Scientist: The target is the SAV-6107-like HEPN domain-containing protein from Corynebacterium.

Target sequence: MSMQLSSRSTVSRITGRKVVSARSFVDDAERQLEKSRLAGRVDDQVVFAYRAALRAAGALVQTSMRGRKRSPRGSAWEKLRALRPELRDWIVIFEGHARLASRAAIGLESGMAPSSAQKIYDDAARFVDFVRAETGYLPNVA

Starting binder: MSIREIIKEKLQELLDRLEKILKEKLKKLFKAAKSNGVSTDAVDKIADKIIQFQDDLQYEIDAI

Colleague: All the structures and outcomes here are computed, so effects on binding are predictions and not measurements.

Scientist: What happens with Lys27 to Ala, in the binder's first helix?

Colleague: It ranks worse than the starting design, which stays the reference. Lys27 grazes the target's Ile106, Gly107 and Leu108, while alanine reaches only Ile106. A longer side chain may help cover this patch, though such light contacts are thin evidence.

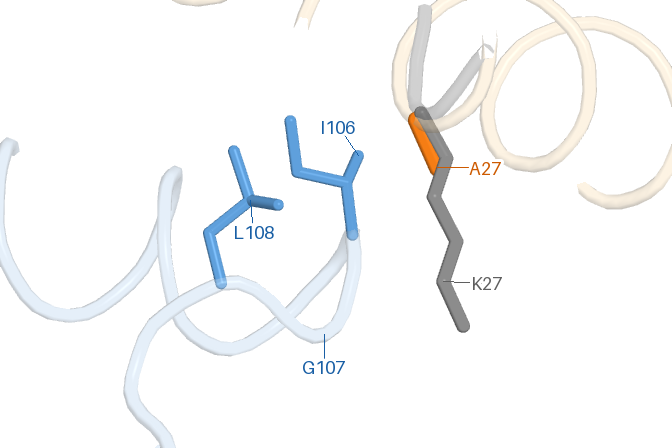
Lys27 to Ala near the target's Ile106, Gly107 and Leu108, with the old side chain gray, the new one orange and target residues blue. The close-ups each come from a single predicted structure, whose polar contacts are dashed; the text counts only contacts that most of the models share.

Scientist: And Ala63 to Val, near the end of the second helix?

Colleague: That ranks far worse, and no reliable binding arrangement is predicted. Ala63 lies lightly against the target's Ser21, Phe25 and Gln62. Valine is bulkier and less suited to a helix, and either property could be responsible.

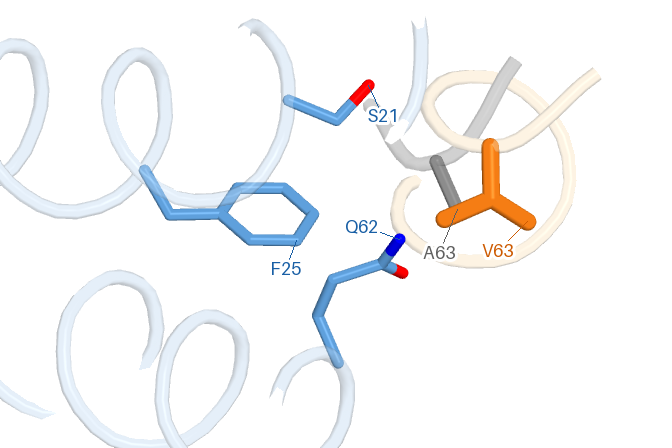
Ala63 to Val, with the target's Ser21, Phe25 and Gln62.

Scientist: How does Glu60 to Thr fare, in the same helix?

Colleague: Worse than the reference. Glu60 forms a salt bridge with the target's Lys79, whereas the short, neutral threonine has no lasting partner. The binder also shifts, parting its Asp48 from the target's Arg99 and its Phe30 from the target's Ile106. New contacts with the target's Arg99 and Arg103 apparently don't compensate.

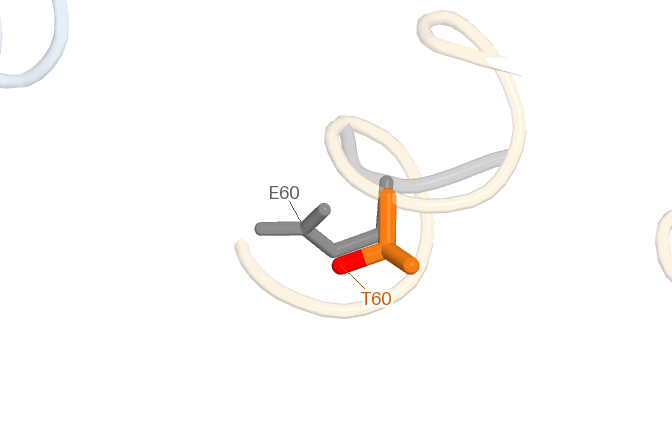
Glu60 to Thr, with the old binder laid onto the new pose and no target residue close enough to draw.

Scientist: What about Asp44 to Glu together with Tyr59 to Arg, both in the second helix?

Colleague: The pair ranks far worse, with no dependable placement on the target. In the reference, Asp44 pairs with the target's Arg103. Tyr59 rests against the target's Phe25, Gly58, Val61 and Lys79 and hydrogen-bonds to its Gln62. Swapping that ring for a positive charge near a lysine seems the likelier cause, but the replacements aren't tested separately.

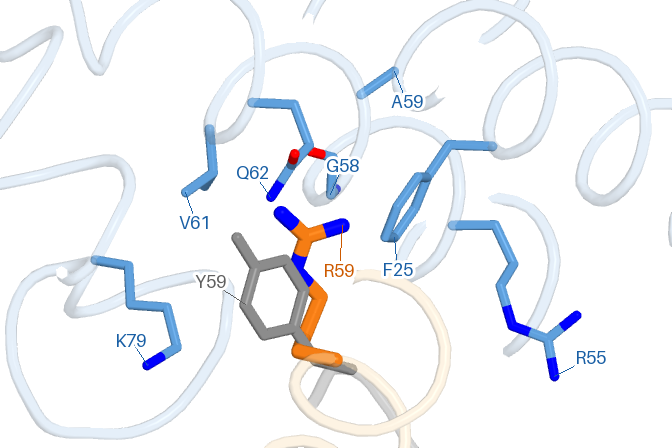
Tyr59 to Arg, laid onto the earlier pose, with target residues including Phe25, Val61, Gln62 and Lys79.

Scientist: Next is Asp62 to Asn, toward the end of that helix.

Colleague: This variant ranks better and becomes the reference. Asp62 lies against the target's Phe25 and forms a salt bridge with its Arg55, but also sits near its negative Asp28. Asparagine keeps the shape and the Phe25 contact without the charge, so relieving repulsion plausibly outweighs losing the bridge. The binder's Glu19, Gln58 and Ala63 also engage the target's Arg51, Arg55 and Phe25, respectively.

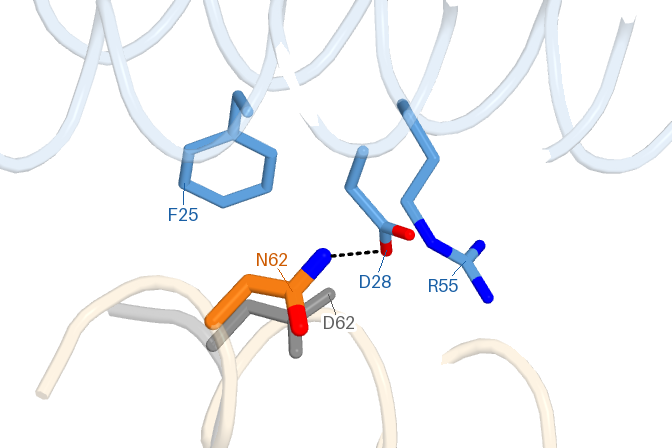
Asp62 to Asn, with the target's Phe25, Asp28 and Arg55.

Scientist: Does Phe30 to Tyr, in the first helix, change anything?

Colleague: It ranks about the same, so the reference keeps phenylalanine. Both rings lie against Leu108 in a target loop, and the added hydroxyl finds no evident partner.

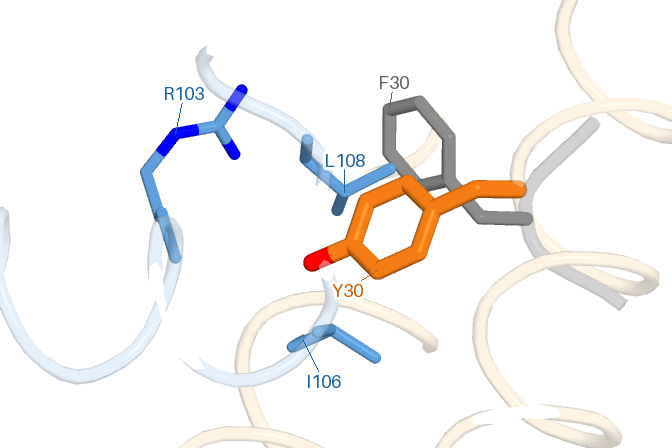
Phe30 to Tyr, with the target's Arg103, Ile106 and Leu108.

Scientist: Back at the binder's position 63, how about Ala63 to Gly?

Colleague: Glycine ranks worse. The alanine methyl now rests on the target's Phe25, while glycine only brushes Phe25 and Ser21. The binder's Tyr59 also loses contact with the target's Lys79, although salt bridges form nearby. Taken with the valine result, this suggests a place for a small side chain that favors a helix.

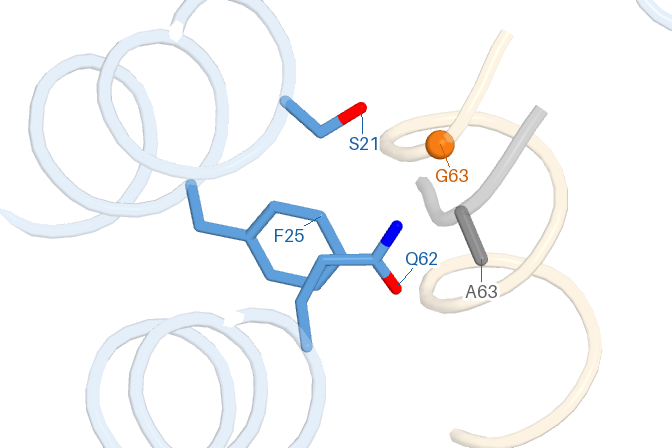
Ala63 to Gly, with the target's Ser21, Phe25 and Gln62.

Scientist: What does Lys27 to Glu do?

Colleague: The ranking is essentially unchanged, and lysine stays. Both side chains skim the target's Ile106 and Gly107. Since reversing the charge is tolerated and alanine ranks worse, length may matter more than charge here.

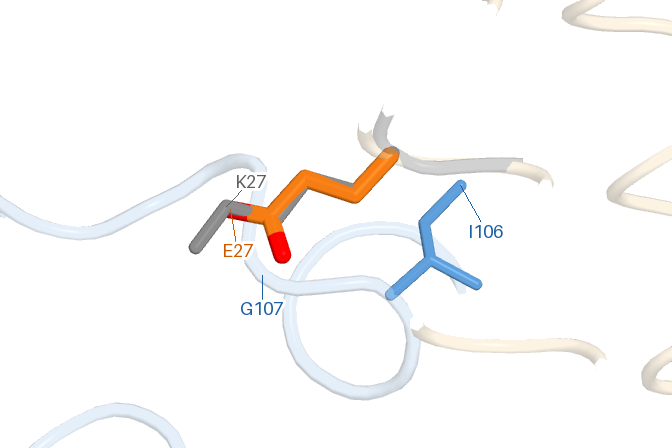
Lys27 to Glu, with the target's Ile106 and Gly107.

Scientist: Suppose the replacement is Asn62 to Tyr.

Colleague: Then the design ranks far worse, and its position on the target becomes uncertain. Asn62 lies against the target's Phe25, close to Asp28 and Arg55. A large ring may not fit where the compact aspartate and asparagine do.

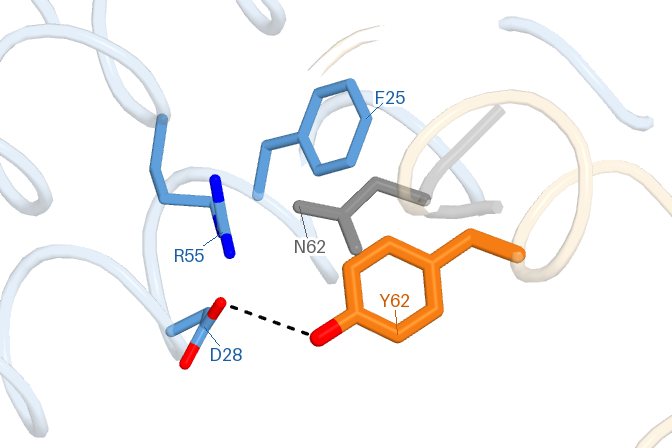
Asn62 to Tyr, with the target's Phe25, Asp28 and Arg55.

Scientist: And Gln58 to Lys, a helical turn earlier?

Colleague: Far worse as well, with no convincing complex predicted. The neutral Gln58 lies along the target's Arg55, with the target's Arg51 nearby. Lysine would bring a positive charge to an already positive surface, so repulsion is a reasonable inference.

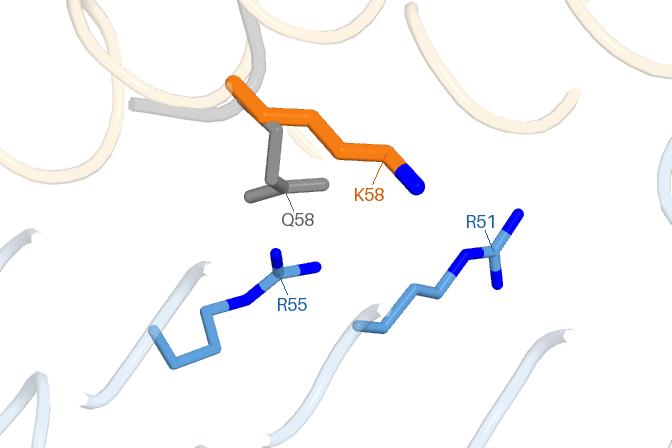
Gln58 to Lys, laid onto the earlier pose, with the target's Arg51 and Arg55.

Scientist: How does Lys23 to Leu do, in the first helix?

Colleague: It ranks better, and the reference now carries Leu23 along with Asn62. Lysine leans on the target's Ile106, while leucine settles against its Ala105. A nonpolar side chain probably suits this nonpolar patch better. The binder's Lys27 and Ala47 now meet Ile106, and its Gln54 hydrogen-bonds to the target's Arg55. Its Asp48 loses a hydrogen bond to the target's Ser102, but its Arg4 is no longer close to the target's like-charged Arg17, so the gain may have several sources.

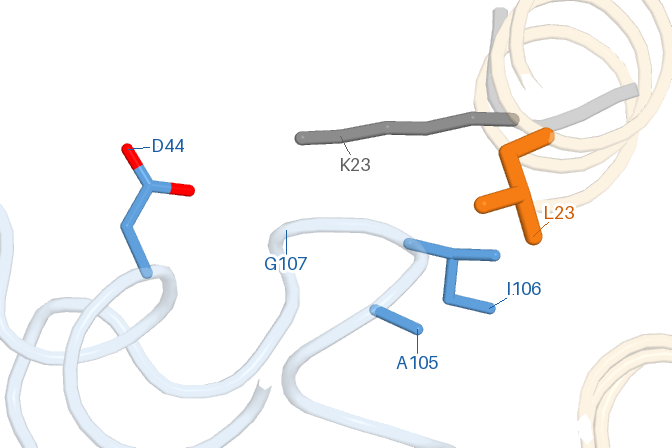
Lys23 to Leu, with the target's Asp44, Ala105, Ile106 and Gly107.

Scientist: What about Ile51 to Thr, midway along the second helix?

Colleague: The variant ranks about level with the reference, which keeps isoleucine. Ile51 nestles against the target's Tyr50, Ser102 and Ala105. Threonine gives up that packing but hydrogen-bonds to Ser102, as does the binder's Asp48, which also takes over the target's Arg99 from the binder's Asp44. The polar gains seem to balance the lost packing.

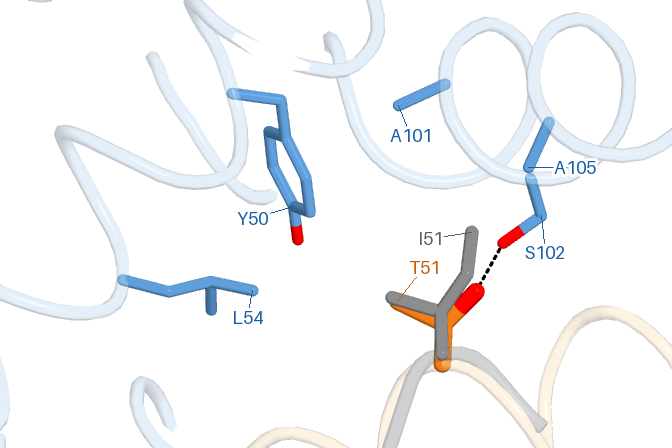
Ile51 to Thr, with target residues including Tyr50, Ser102 and Ala105.

Scientist: And Ala47 to Leu, one turn before it?

Colleague: There is no real change in rank, so alanine remains. Either residue contacts the target's Ser102 and Ile106. With leucine, the binder's Leu23 moves from the target's Ala105 to Ile106, and the binder's Leu26 loses Ile106. The extra bulk appears to redistribute the packing without improving it.

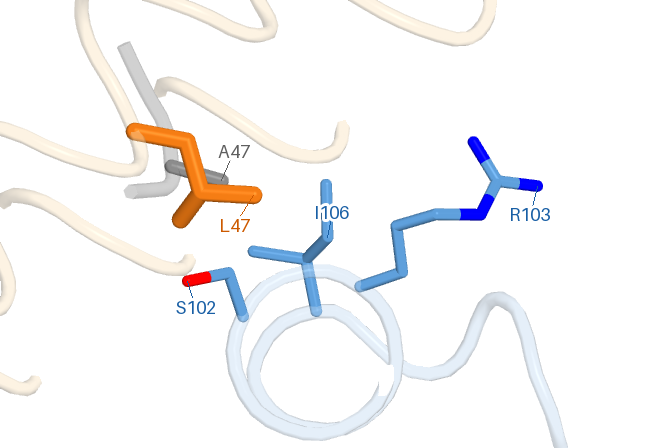
Ala47 to Leu, with the target's Ser102, Arg103 and Ile106.

Scientist: What comes of Phe30 to Tyr combined with Asp56 to Asn, in the second helix?

Colleague: Together they rank better, and both enter the reference. Tyr30 rests on the target's Leu108 as phenylalanine does. Asn56 trades a salt bridge with the target's Lys79 for hydrogen bonds to Lys79 and the backbone of the target's Gly74. Unlike aspartate, an amide can donate hydrogen bonds as well as accept them. The binder's Leu23 also gains contact with the target's Ile106. Tyr30 alone makes little difference on an earlier reference, which points toward Asn56, but asparagine isn't tested alone.

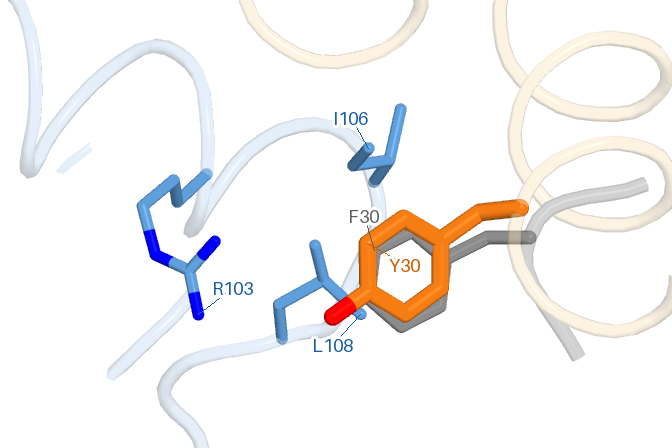
Phe30 to Tyr, with the target's Arg103, Ile106 and Leu108.

Scientist: How does Gln52 to Asn compare, in the middle of the second helix?

Colleague: It ranks much the same and isn't carried forward. Both amides touch Ser75 in a target loop, so the shorter one evidently still reaches. The binder's Leu23 loses its contact with the target's Ile106 at no clear cost.

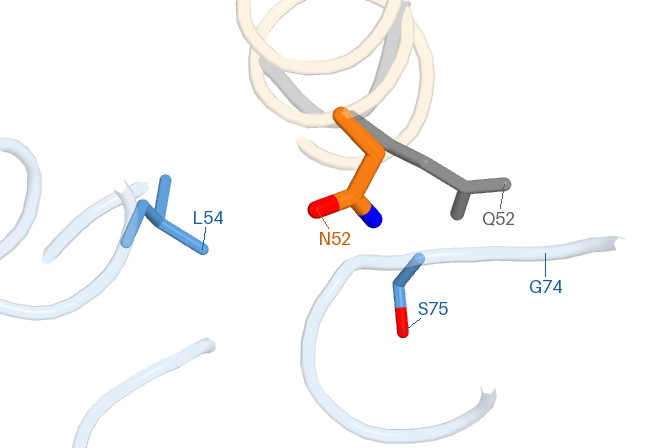
Gln52 to Asn, with the target's Leu54, Gly74 and Ser75.

Scientist: Now take Lys27 to Tyr along with Asn62 to Thr.

Colleague: That combination ranks far worse. Where Lys27 lies on the target's Ile106, tyrosine meets Leu108 instead. In this reference, Asn62 hydrogen-bonds to the target's Asp28 and makes a backbone hydrogen bond to its Ser24. Threonine touches the target's Ser21 and Phe25 but loses those bonds. That may explain the drop, though either replacement could contribute.

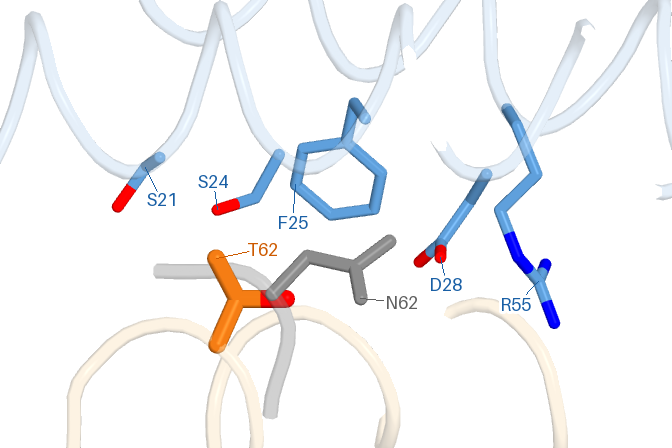
Asn62 to Thr, with the target's Ser21, Ser24, Phe25, Asp28 and Arg55.

Scientist: What is the effect of Asn56 to Phe?

Colleague: The design ranks far worse than the reference. Phenylalanine cannot reproduce asparagine's hydrogen bonds to the target's Gly74 backbone and Lys79, and it only grazes the lysine. The binder's Tyr59 also loses its packing against the target's Gln62. With both aspartate and asparagine faring better, this spot appears to need a polar group.

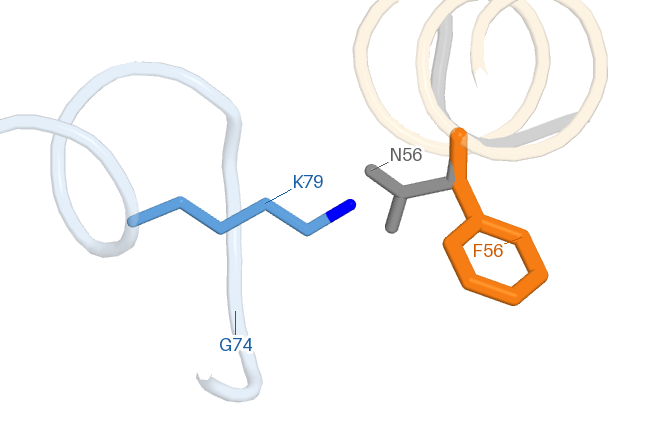
Asn56 to Phe, with the target's Gly74 and Lys79.

Scientist: And Tyr30 to Met with Ile51 to Tyr?

Colleague: This variant ranks far worse, leaving the reference unchanged. Met30 keeps the contact with the target's Leu108. Tyr51 touches the target's Tyr50 but loses isoleucine's contacts with Ser102 and Ala105. The binder's Ala47 also leaves Ser102, and its Gln54 loses the hydrogen bond to the target's Arg55. The ring may be too large for a site that accepts isoleucine or threonine, but methionine's share is unknown.

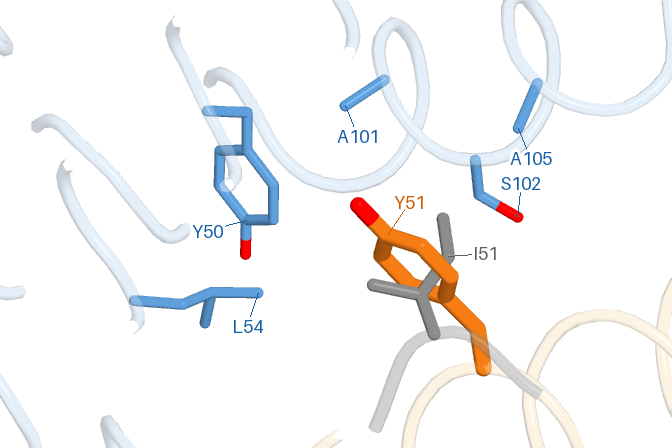
Ile51 to Tyr, with the target's Tyr50, Leu54, Ala101, Ser102 and Ala105.

Scientist: Which design is best overall?

Colleague: The one carrying Lys23 to Leu, Phe30 to Tyr, Asp56 to Asn and Asp62 to Asn. It ranks far better than the start, and its interface is predicted with confidence.

Final binder: MSIREIIKEKLQELLDRLEKILLEKLKKLYKAAKSNGVSTDAVDKIADKIIQFQDNLQYEINAI

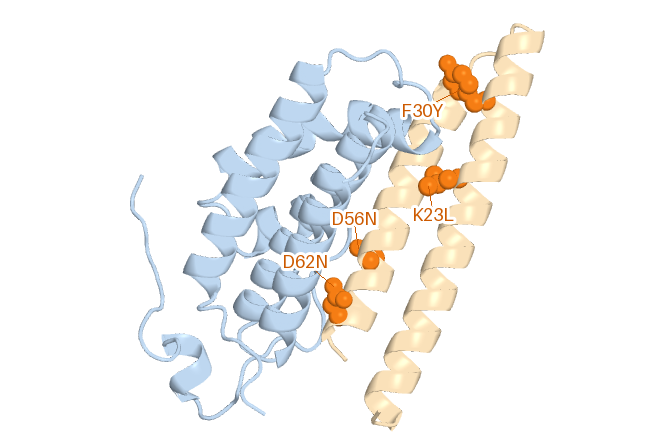
The final complex, with the target pale blue, the binder pale orange and side chains that differ from the start as orange spheres.

Scientist: So what does this target want from a binder?

Colleague: The predictions favor nonpolar cover over the target's Ala105, Ile106 and Leu108. The binder supplies it with Leu23, Leu26, a long side chain at 27, a ring at 30 and alanine or leucine at 47. Its position 51 takes isoleucine or threonine beside the target's Ser102. Around the target's Phe25, the favored design has Tyr59 and the small Ala63.

For the polar surface, the predictions favor asparagine at binder position 56, by the target's Gly74 and Lys79, and at 62, by its Asp28. The binder's neutral Gln54 and Gln58 meet the target's Arg55. The binder's acidic Glu19, Asp44 and Asp55 pair with target arginines, and its Glu60 seems worth keeping.

On the binder, the predictions argue against lysine at 58, a negative charge at 62, rings at 56 or 62, and valine or glycine at 63. Arginine at 59, tyrosine at 51 or 27 and threonine at 62 are also suspect, though each is seen only alongside another replacement.